# A nanobody against a Pseudomonas Sel1 repeat protein

The surface this nanobody covers on its target, a Sel1 repeat family protein from Pseudomonas, consists of helices and adjoining loops. An arginine-rich stretch lies beside a hydrophobic patch of valine and leucine.

Target sequence: MRVAEWLLDSPRLSESHNAKHLAGRLLKQPAREGVVAAQSRLGQLMCRECGNARDRRIGQDLLRQAARAGDHRAQVELGLLED

Starting nanobody: QVQLVESGGGLVQAGDSLRLSCAASGRTFSIQAMAWFRQAPGKEREFVAAIKLSNGNTYYADSVRGRFTISKDNAKNTVNLRMNSLKSEDTAIYYCAALIREPGGSNGDYYFKYYWGQGTQVTVSS

Predicted structure:
Amino acid sequence: MRVAEWLLDSPRLSESHNAKHLAGRLLKQPAREGVVAAQSRLGQLMCRECGNARDRRIGQDLLRQAARAGDHRAQVELGLLED
Amino acid sequence: QVQLVESGGGLVQAGDSLRLSCAASGRTFSIQAMAWFRQAPGKEREFVAAIKLSNGNTYYADSVRGRFTISKDNAKNTVNLRMNSLKSEDTAIYYCAALIREPGGSNGDYYFKYYWGQGTQVTVSS
């Protein structure tokens, strides 16, 4: 989580394709284990940075899991993305 | 192929108000939502406010709720952020963003793409 957050939140690194790709890889296992913050960050990343429908669907599912667990950022993101 | 242009930034005193505008051009019919984000030096880019264009629903970060208001101008493809009661911690570059639904290549499938403006500086002195 902390390394992935540093990669996504650093001003210089947050614009890097390689940093975003590495952060996505680091977030996958915590998200599978139910870490809500990882589900929210990975879901946001997959919905915002993907170029395909498969990643969009996975990202939305992660955001739904995080939103049901009370994550505010996931709730906002879903409100913008759905319906 | 959406271009976003922010305007209205500047230097103000704590307690002042400021209005930012974001004008969208290009394939604006595909825009699903518009938002403001901000980034202070050495800090993460953070969500500020958003409006869903289909229904007008608005969303705010807790740090700005009650002080900032996002609205749309239906005639101009323009979204405004009215910022009241500004504080020094509101100092940042403010970015406009547009959320677009892109066709995903087959059978009505789709994905999302964010377009970003170049930013406008807001500086709040004490």
């Amino acid at each position: 989580m902390r390394v992935a957050e540093w990669l996504l939140d650093s001003p210089r690194l947050s614009e890097s394709h390689n940093a975003k790709h590495l952060a996505g890889r680091l977030l996958k296992q915590p998200a599978r284990e139910g870490v809500v913050a990882a589900q929210s960050r990975l879901g946001q990343l997959m919905c915002r940075e993907c170029g395909n429908a498969r990643d969009r669907r996975i990202g939305q599912d992660l955001l739904r899991q995080a939103a049901r667990a009370g994550d505010h950022r996931a709730q906002v993101e879903l409100g913008l993305l759905e319906d | 192929q959406v271009q976003l242009v922010e305007s209205g930034g500047g230097l103000v005193q704590a307690g002042d108000s400021l209005r930012l505008s974001c004008a969208a051009s290009g394939r604006t019919f595909s825009i699903q939502a518009m938002a403001w984000f901000r980034q202070a030096p050495g800090k993460e880019r953070e969500f500020v406010a958003a409006i869903k264009l289909s229904n007008g629903n608005t969303y705010y970060a807790d740090s700005v709720r009650g002080r900032f208001t996002i609205s749309k101008d239906n005639a101009k493809n323009t979204v405004n952020l009215r910022m009241n009661s500004l504080k020094s911690e509101d100092t940042a570059i403010y970015y406009c963003a547009a959320l677009i639904r892109e066709p995903g290549g087959s059978n009505g499938d789709y994905y999302f793409k964010y377009y970003w403006g170049q930013g406008t500086q807001v500086t709040v002195s004490s």

All structures and binding effects here are computed, not measured. Numbering runs sequentially along each chain and follows no antibody scheme. Each variant is built from and compared with the template, the best design so far.

## CDR3 across the helices

Checked in silico, D109I with F112L looks like a downgrade. In the template, binder D109 forms salt bridges with target R56 and R57, while binder F112 rests against target R56, Q60 and L81. The variant has no reliable pose, but losing the charge and shrinking the aromatic side chain are both plausible costs.

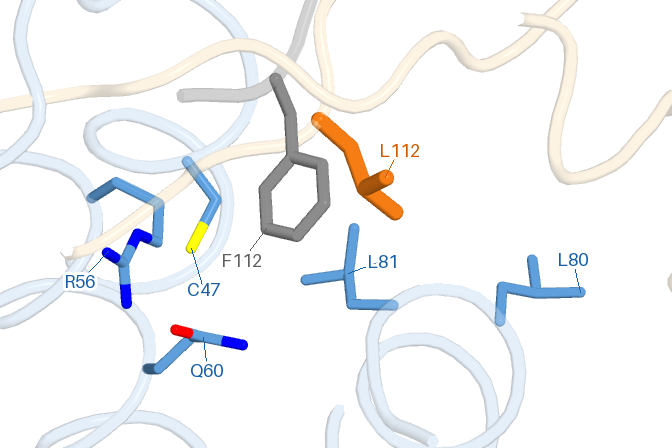
F112L is laid onto the template's pose near target R56, Q60 and L81, with the old side chain gray, the new one orange and target residues blue. These views use one predicted model apiece and draw its polar contacts as dashes; the text goes by what most predictions agree on, which may be fewer bonds.

The bottom line on L99I with Y111K is poorer predicted binding. Binder L99 touches target L80 and L81, and binder Y111 covers the target loop of C50, G51 and N52. Neither replacement can be placed with confidence, though flexible lysine may cover that loop less well than a flat ring.

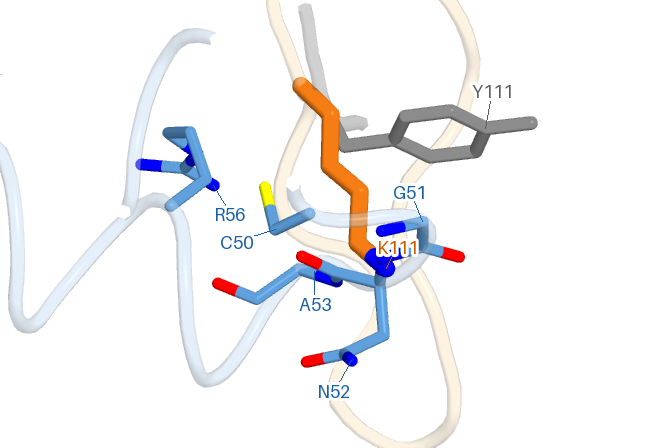
Y111K is overlaid on the template's pose beside target C50, G51 and N52.

## The G51 loop and the helix end at G79

Set against the template, the variant with Y59F and Y111H is predicted to bind far more weakly. Binder Y59 lies on target V76, G79 and L80. The edits remove its hydroxyl and put a smaller, more polar ring at 111, but with no dependable pose, their effects remain unexplained.

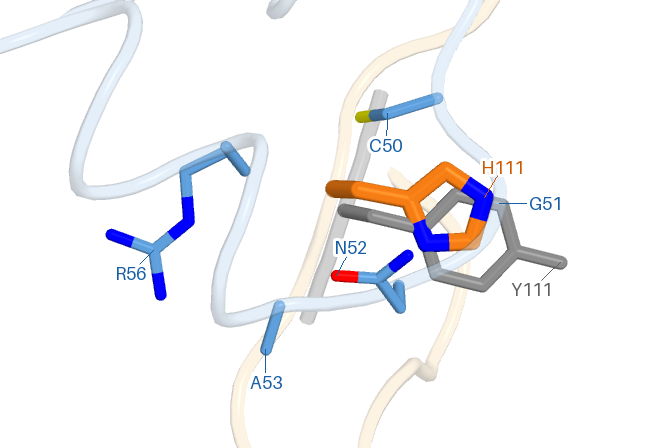
Y111H is superposed on the template's pose near target C50, G51 and N52.

Modelled binding by the variant with Q32H and Y111F resembles that of the template. Phenylalanine keeps the contacts with target C50, G51 and N52, suggesting that the tyrosine hydroxyl is dispensable. Binder Q32 only grazes target L80 and L81, whereas histidine hydrogen-bonds to the L80 backbone. The template stays unchanged.

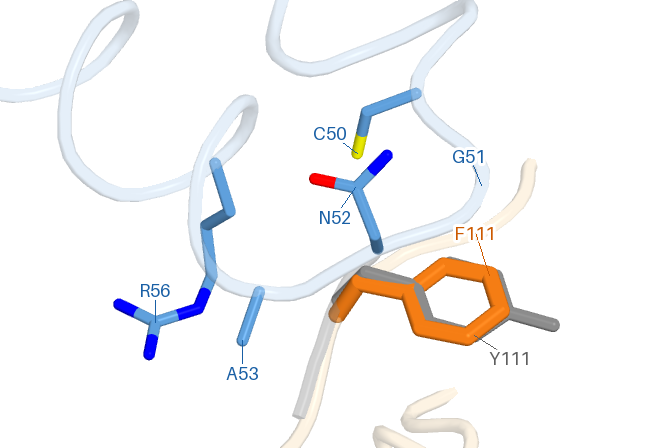
Y111F is shown with target C50, G51 and N52.

Introduce Q32H with Y59R, and the result is a predicted improvement in binding. Binder H32 again bonds to the backbone of target L80. Arginine at 59 gives up tyrosine's packing against target V76 and L80, but stays on G79 and hydrogen-bonds to its backbone. Helix ends often expose carbonyls, which may suit both new donors.

Elsewhere, binder F37 gains contact with target L80 as binder A50 loses it, and binder L99 leaves target L81. Binder E44 adds contacts with target D9 and R41. Neither edit is tested alone, and both enter the template.

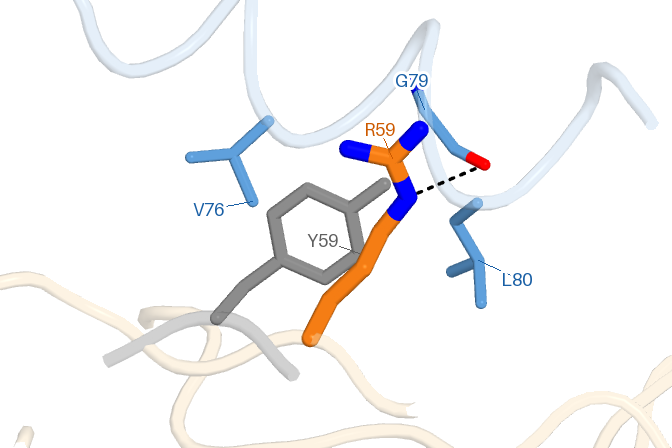
Y59R is shown with target V76, G79 and L80.

## The leucine patch and its polar borders

In silico, L99F with Y110R looks like a severe downgrade. Binder L99 meets target L80, and binder Y110 holds target R56 through packing and a backbone hydrogen bond. No convincing pose emerges. Phenylalanine may crowd the leucine patch, while arginine would bring like charges together.

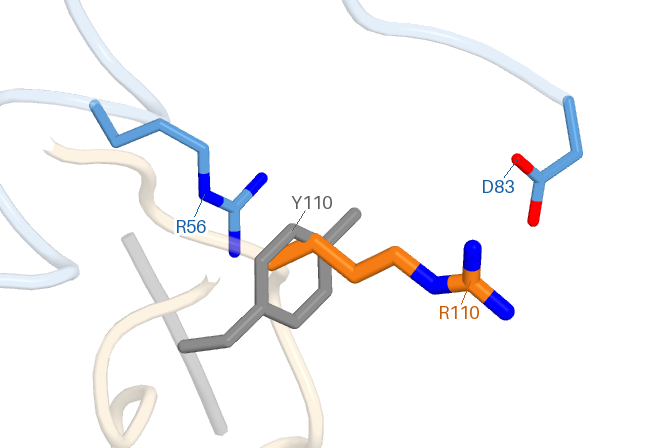
Y110R is laid onto the template's pose with target R56 and D83.

For R59M with Y111S, the computed verdict is much poorer binding. Methionine cannot replace binder R59's hydrogen bond to target G79, and serine offers little of the surface that binder Y111 spreads over the target's G51 loop and R56. Either loss could matter, although the new geometry is uncertain.

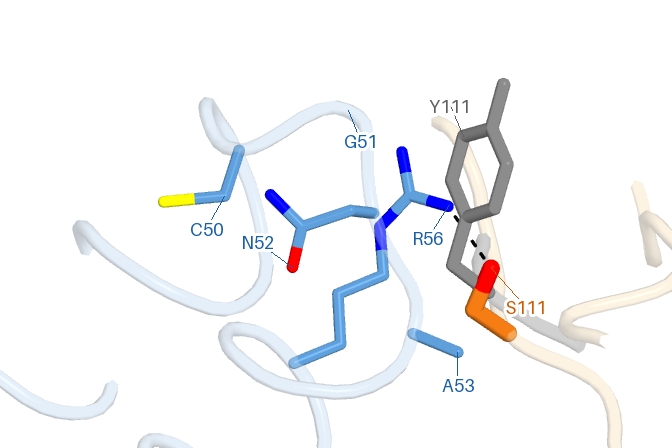
Y111S appears beside target C50, G51, N52 and R56.

Compared with the template, the variant with L99I and Y114N is expected to bind far more weakly. Binder Y114 lies against target R48 and L81 and hydrogen-bonds to E77. The variant's placement is unresolved, but asparagine is probably too short to do both jobs. Isoleucine at 99, near target L80, is chemically the milder edit.

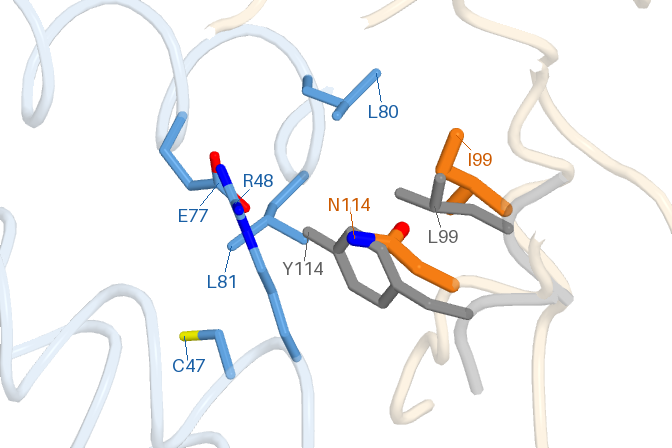
Y114N and L99I are overlaid on the template's pose near target R48, E77, L80 and L81.

Predicted binding by the variant with K52I and Y114V falls far behind that of the template. Binder K52 donates hydrogen bonds to the backbone of target G79 and E82, which an isoleucine side chain cannot do. Valine at 114 lacks both the ring and the hydroxyl that reaches target E77. Without a trustworthy pose, these costs are inferred.

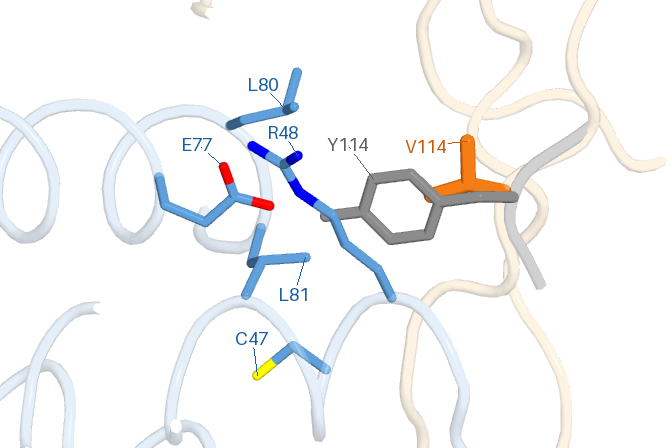
Y114V is superposed on the template's pose beside target R48, E77 and L81.

Introducing K52R with R59I brings a steep decline in modelled binding. Both original binder residues bond to the backbone of target G79. Isoleucine removes one donor, and arginine, though still positive, may not fit where lysine does. The model settles on no clear arrangement.

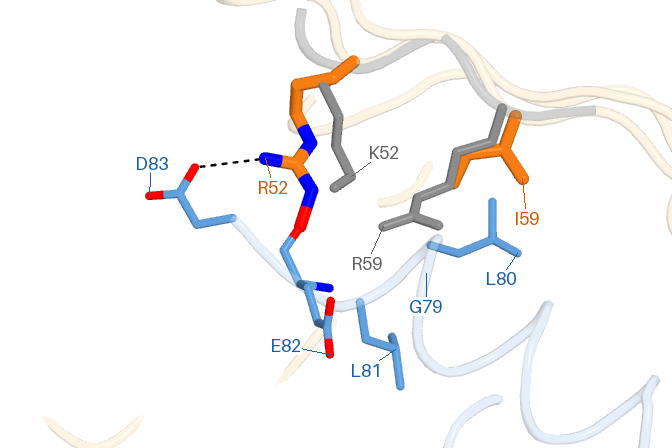
K52R and R59I are shown with target G79 through D83.

## CDR3 from A53 to L81

Checked computationally, L99I with G104D looks like a large upgrade. Binder I99 touches both target L80 and L81, where the template's leucine reaches only L80. Binder G104 scarcely meets target A53, whereas aspartate lies against N52 and A53 and hydrogen-bonds to the A53 backbone. Its charge may also suit this arginine-rich region.

Binder H32 adds a bond to the backbone of target L81, and binder F112 regains target Q60. Binder E44 loses its contacts with target R41 and its hydrogen bond to D9. Because L99I also occurs in two losing variants, G104D is a tempting explanation, but it is never isolated. Both edits join the template.

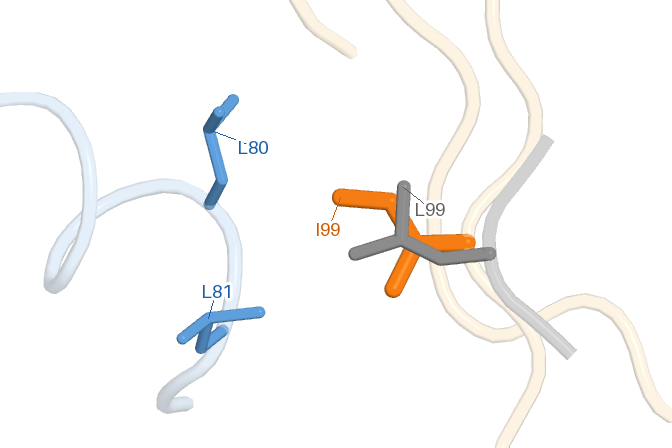
L99I is shown against target L80 and L81.

The bottom line on Y111W with F112T is much poorer predicted binding. Threonine probably cannot fill the space binder F112 occupies among target R56, Q60 and L81, and tryptophan may be awkward on the target's G51 loop. No reliable pose distinguishes these possibilities.

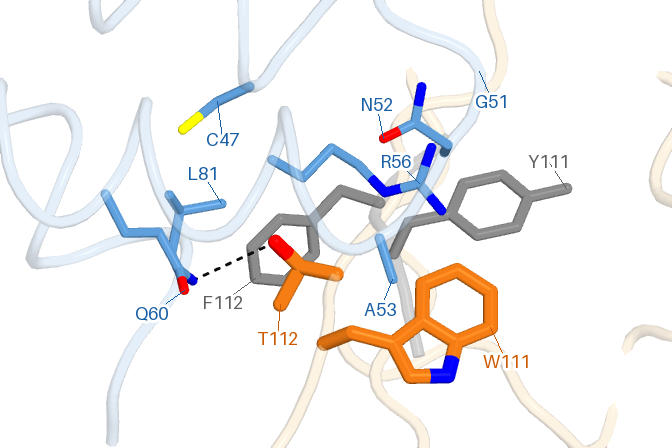
F112T and Y111W appear with target G51, N52, R56, Q60 and L81.

Against the template, the variant with I99K and F112V is computed to bind far more weakly. Both original binder residues touch target L81. The new contacts are uncertain, but lysine would bring charge onto the leucine patch, while valine would offer less packing surface next to it.

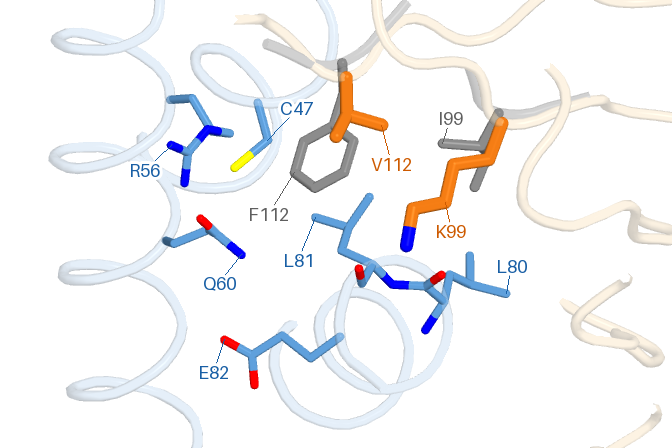
F112V and I99K are laid onto the template's pose near target R56, Q60, L80 and L81.

## Around target R48 and R56

Predicted binding by the variant with Y111R and Y114W is about level with that of the template. Binder R111 loses target C50 but keeps G51 and N52, adding a hydrogen bond to the G51 backbone. Binder W114 retains target R48 and L81 and trades the E77 hydrogen bond for packing, while binder F112 gains target C47. These exchanges may cancel, and neither edit is kept.

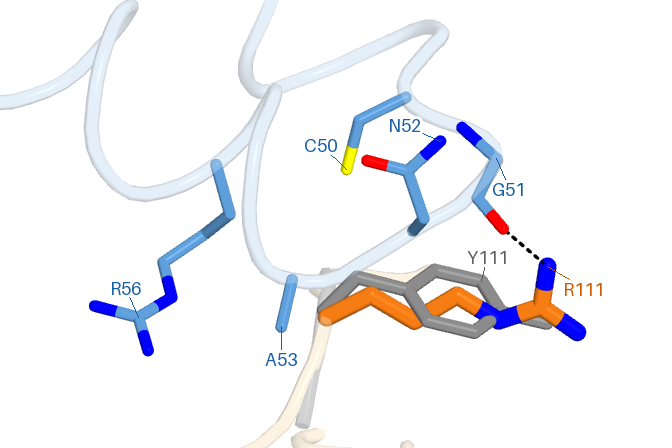
Y111R is shown beside target C50, G51 and N52.

Introduce D109Y with Y111Q, and computed binding drops sharply. Tyrosine at 109 forfeits the salt bridges to target R56 and R57 and finds no lasting contact. Binder Q111 leaves the target's G51 loop to touch A53 and hydrogen-bond to R56. The pose shifts, and binder D104 loses target N52 and its bond to A53. New framework contacts with target R48 and D9 apparently do not compensate.

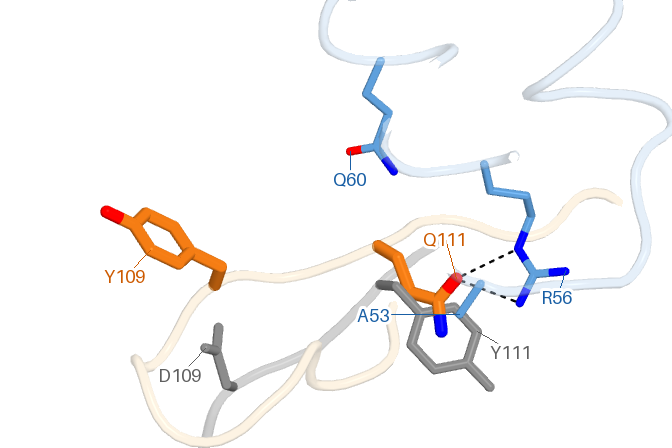
Y111Q and D109Y are shown near target A53, R56 and Q60, with the template laid onto the variant's pose.

Tested in silico, A33Y with D104E looks like a major downgrade. Binder A33 only brushes target L80, yet there may be no room for tyrosine. Glutamate keeps the charge at 104, but its extra length could spoil the bond to the backbone of target A53. The pose is too uncertain to confirm either idea.

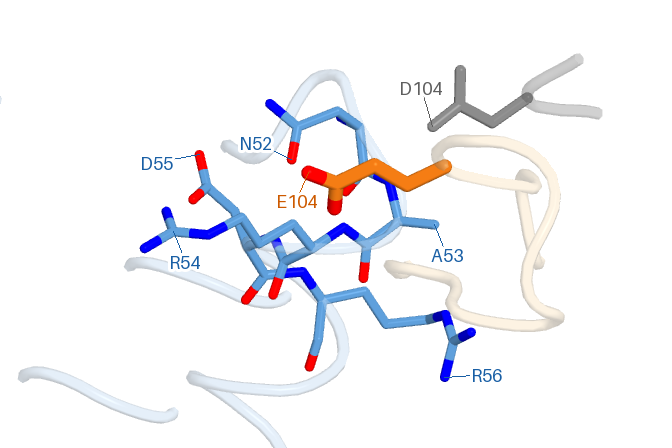
D104E is overlaid on the template's pose beside target N52 through R56.

For Y110E with Y114N, the prediction comes down to much poorer binding. Glutamate might complement target R56, but it removes the binder ring lying against that arginine. Asparagine again probably sacrifices contact with target R48, E77 and L81, although no firm pose is available.

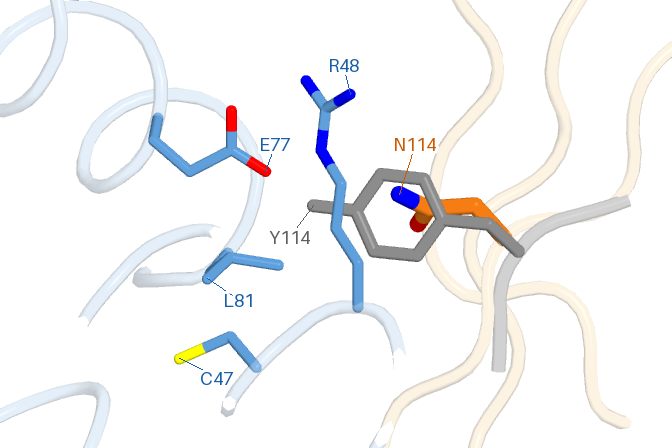
Y114N is superposed on the template's pose near target R48, E77 and L81.

## The whole interface

The best design carries Q32H, Y59R, L99I and G104D. It is predicted to bind far better than the starting nanobody, and its interface is modelled with moderate confidence.

Final sequence: QVQLVESGGGLVQAGDSLRLSCAASGRTFSIHAMAWFRQAPGKEREFVAAIKLSNGNTRYADSVRGRFTISKDNAKNTVNLRMNSLKSEDTAIYYCAAIIREPDGSNGDYYFKYYWGQGTQVTVSS

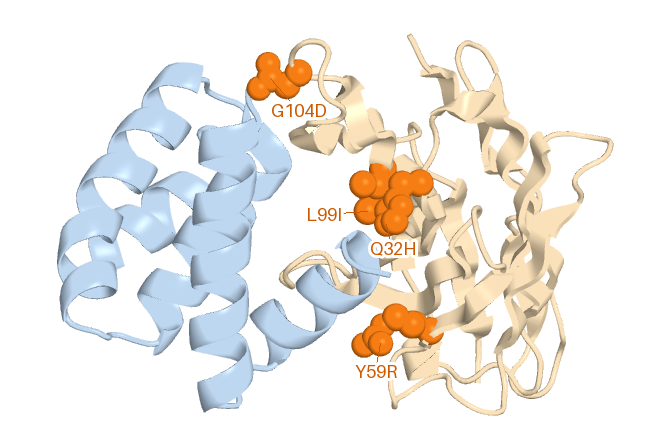
The final complex shows the target in pale blue and the binder in pale orange, with side chains that differ from the start as orange spheres.

Since every variant pairs two edits, preferences at single positions are inferences. Around target G79 through D83, the predictions favor polar and basic binder residues. H32, K52 and R101 bond to the target backbone, and R101 also forms a salt bridge with target D83. Binder R59 is favored too, although in the final model it only rests against target G79.

The target's V76, L80 and L81 suit hydrophobic partners, supplied by binder F37, F47, I99 and F112. The target stretch from N52 to R57 suits short acidic side chains at binder 104 and 109, with tyrosine at 110. Binder 114 appears to need a large aromatic ring. At binder 111, phenylalanine and arginine can stand in for tyrosine in the pairs tried, and both keep contact with target G51 and N52.

The predictions argue against shrinking binder 112 or 114, placing charge or a ring at 99, removing the acid at 109, or putting aliphatic side chains at 52 and 59.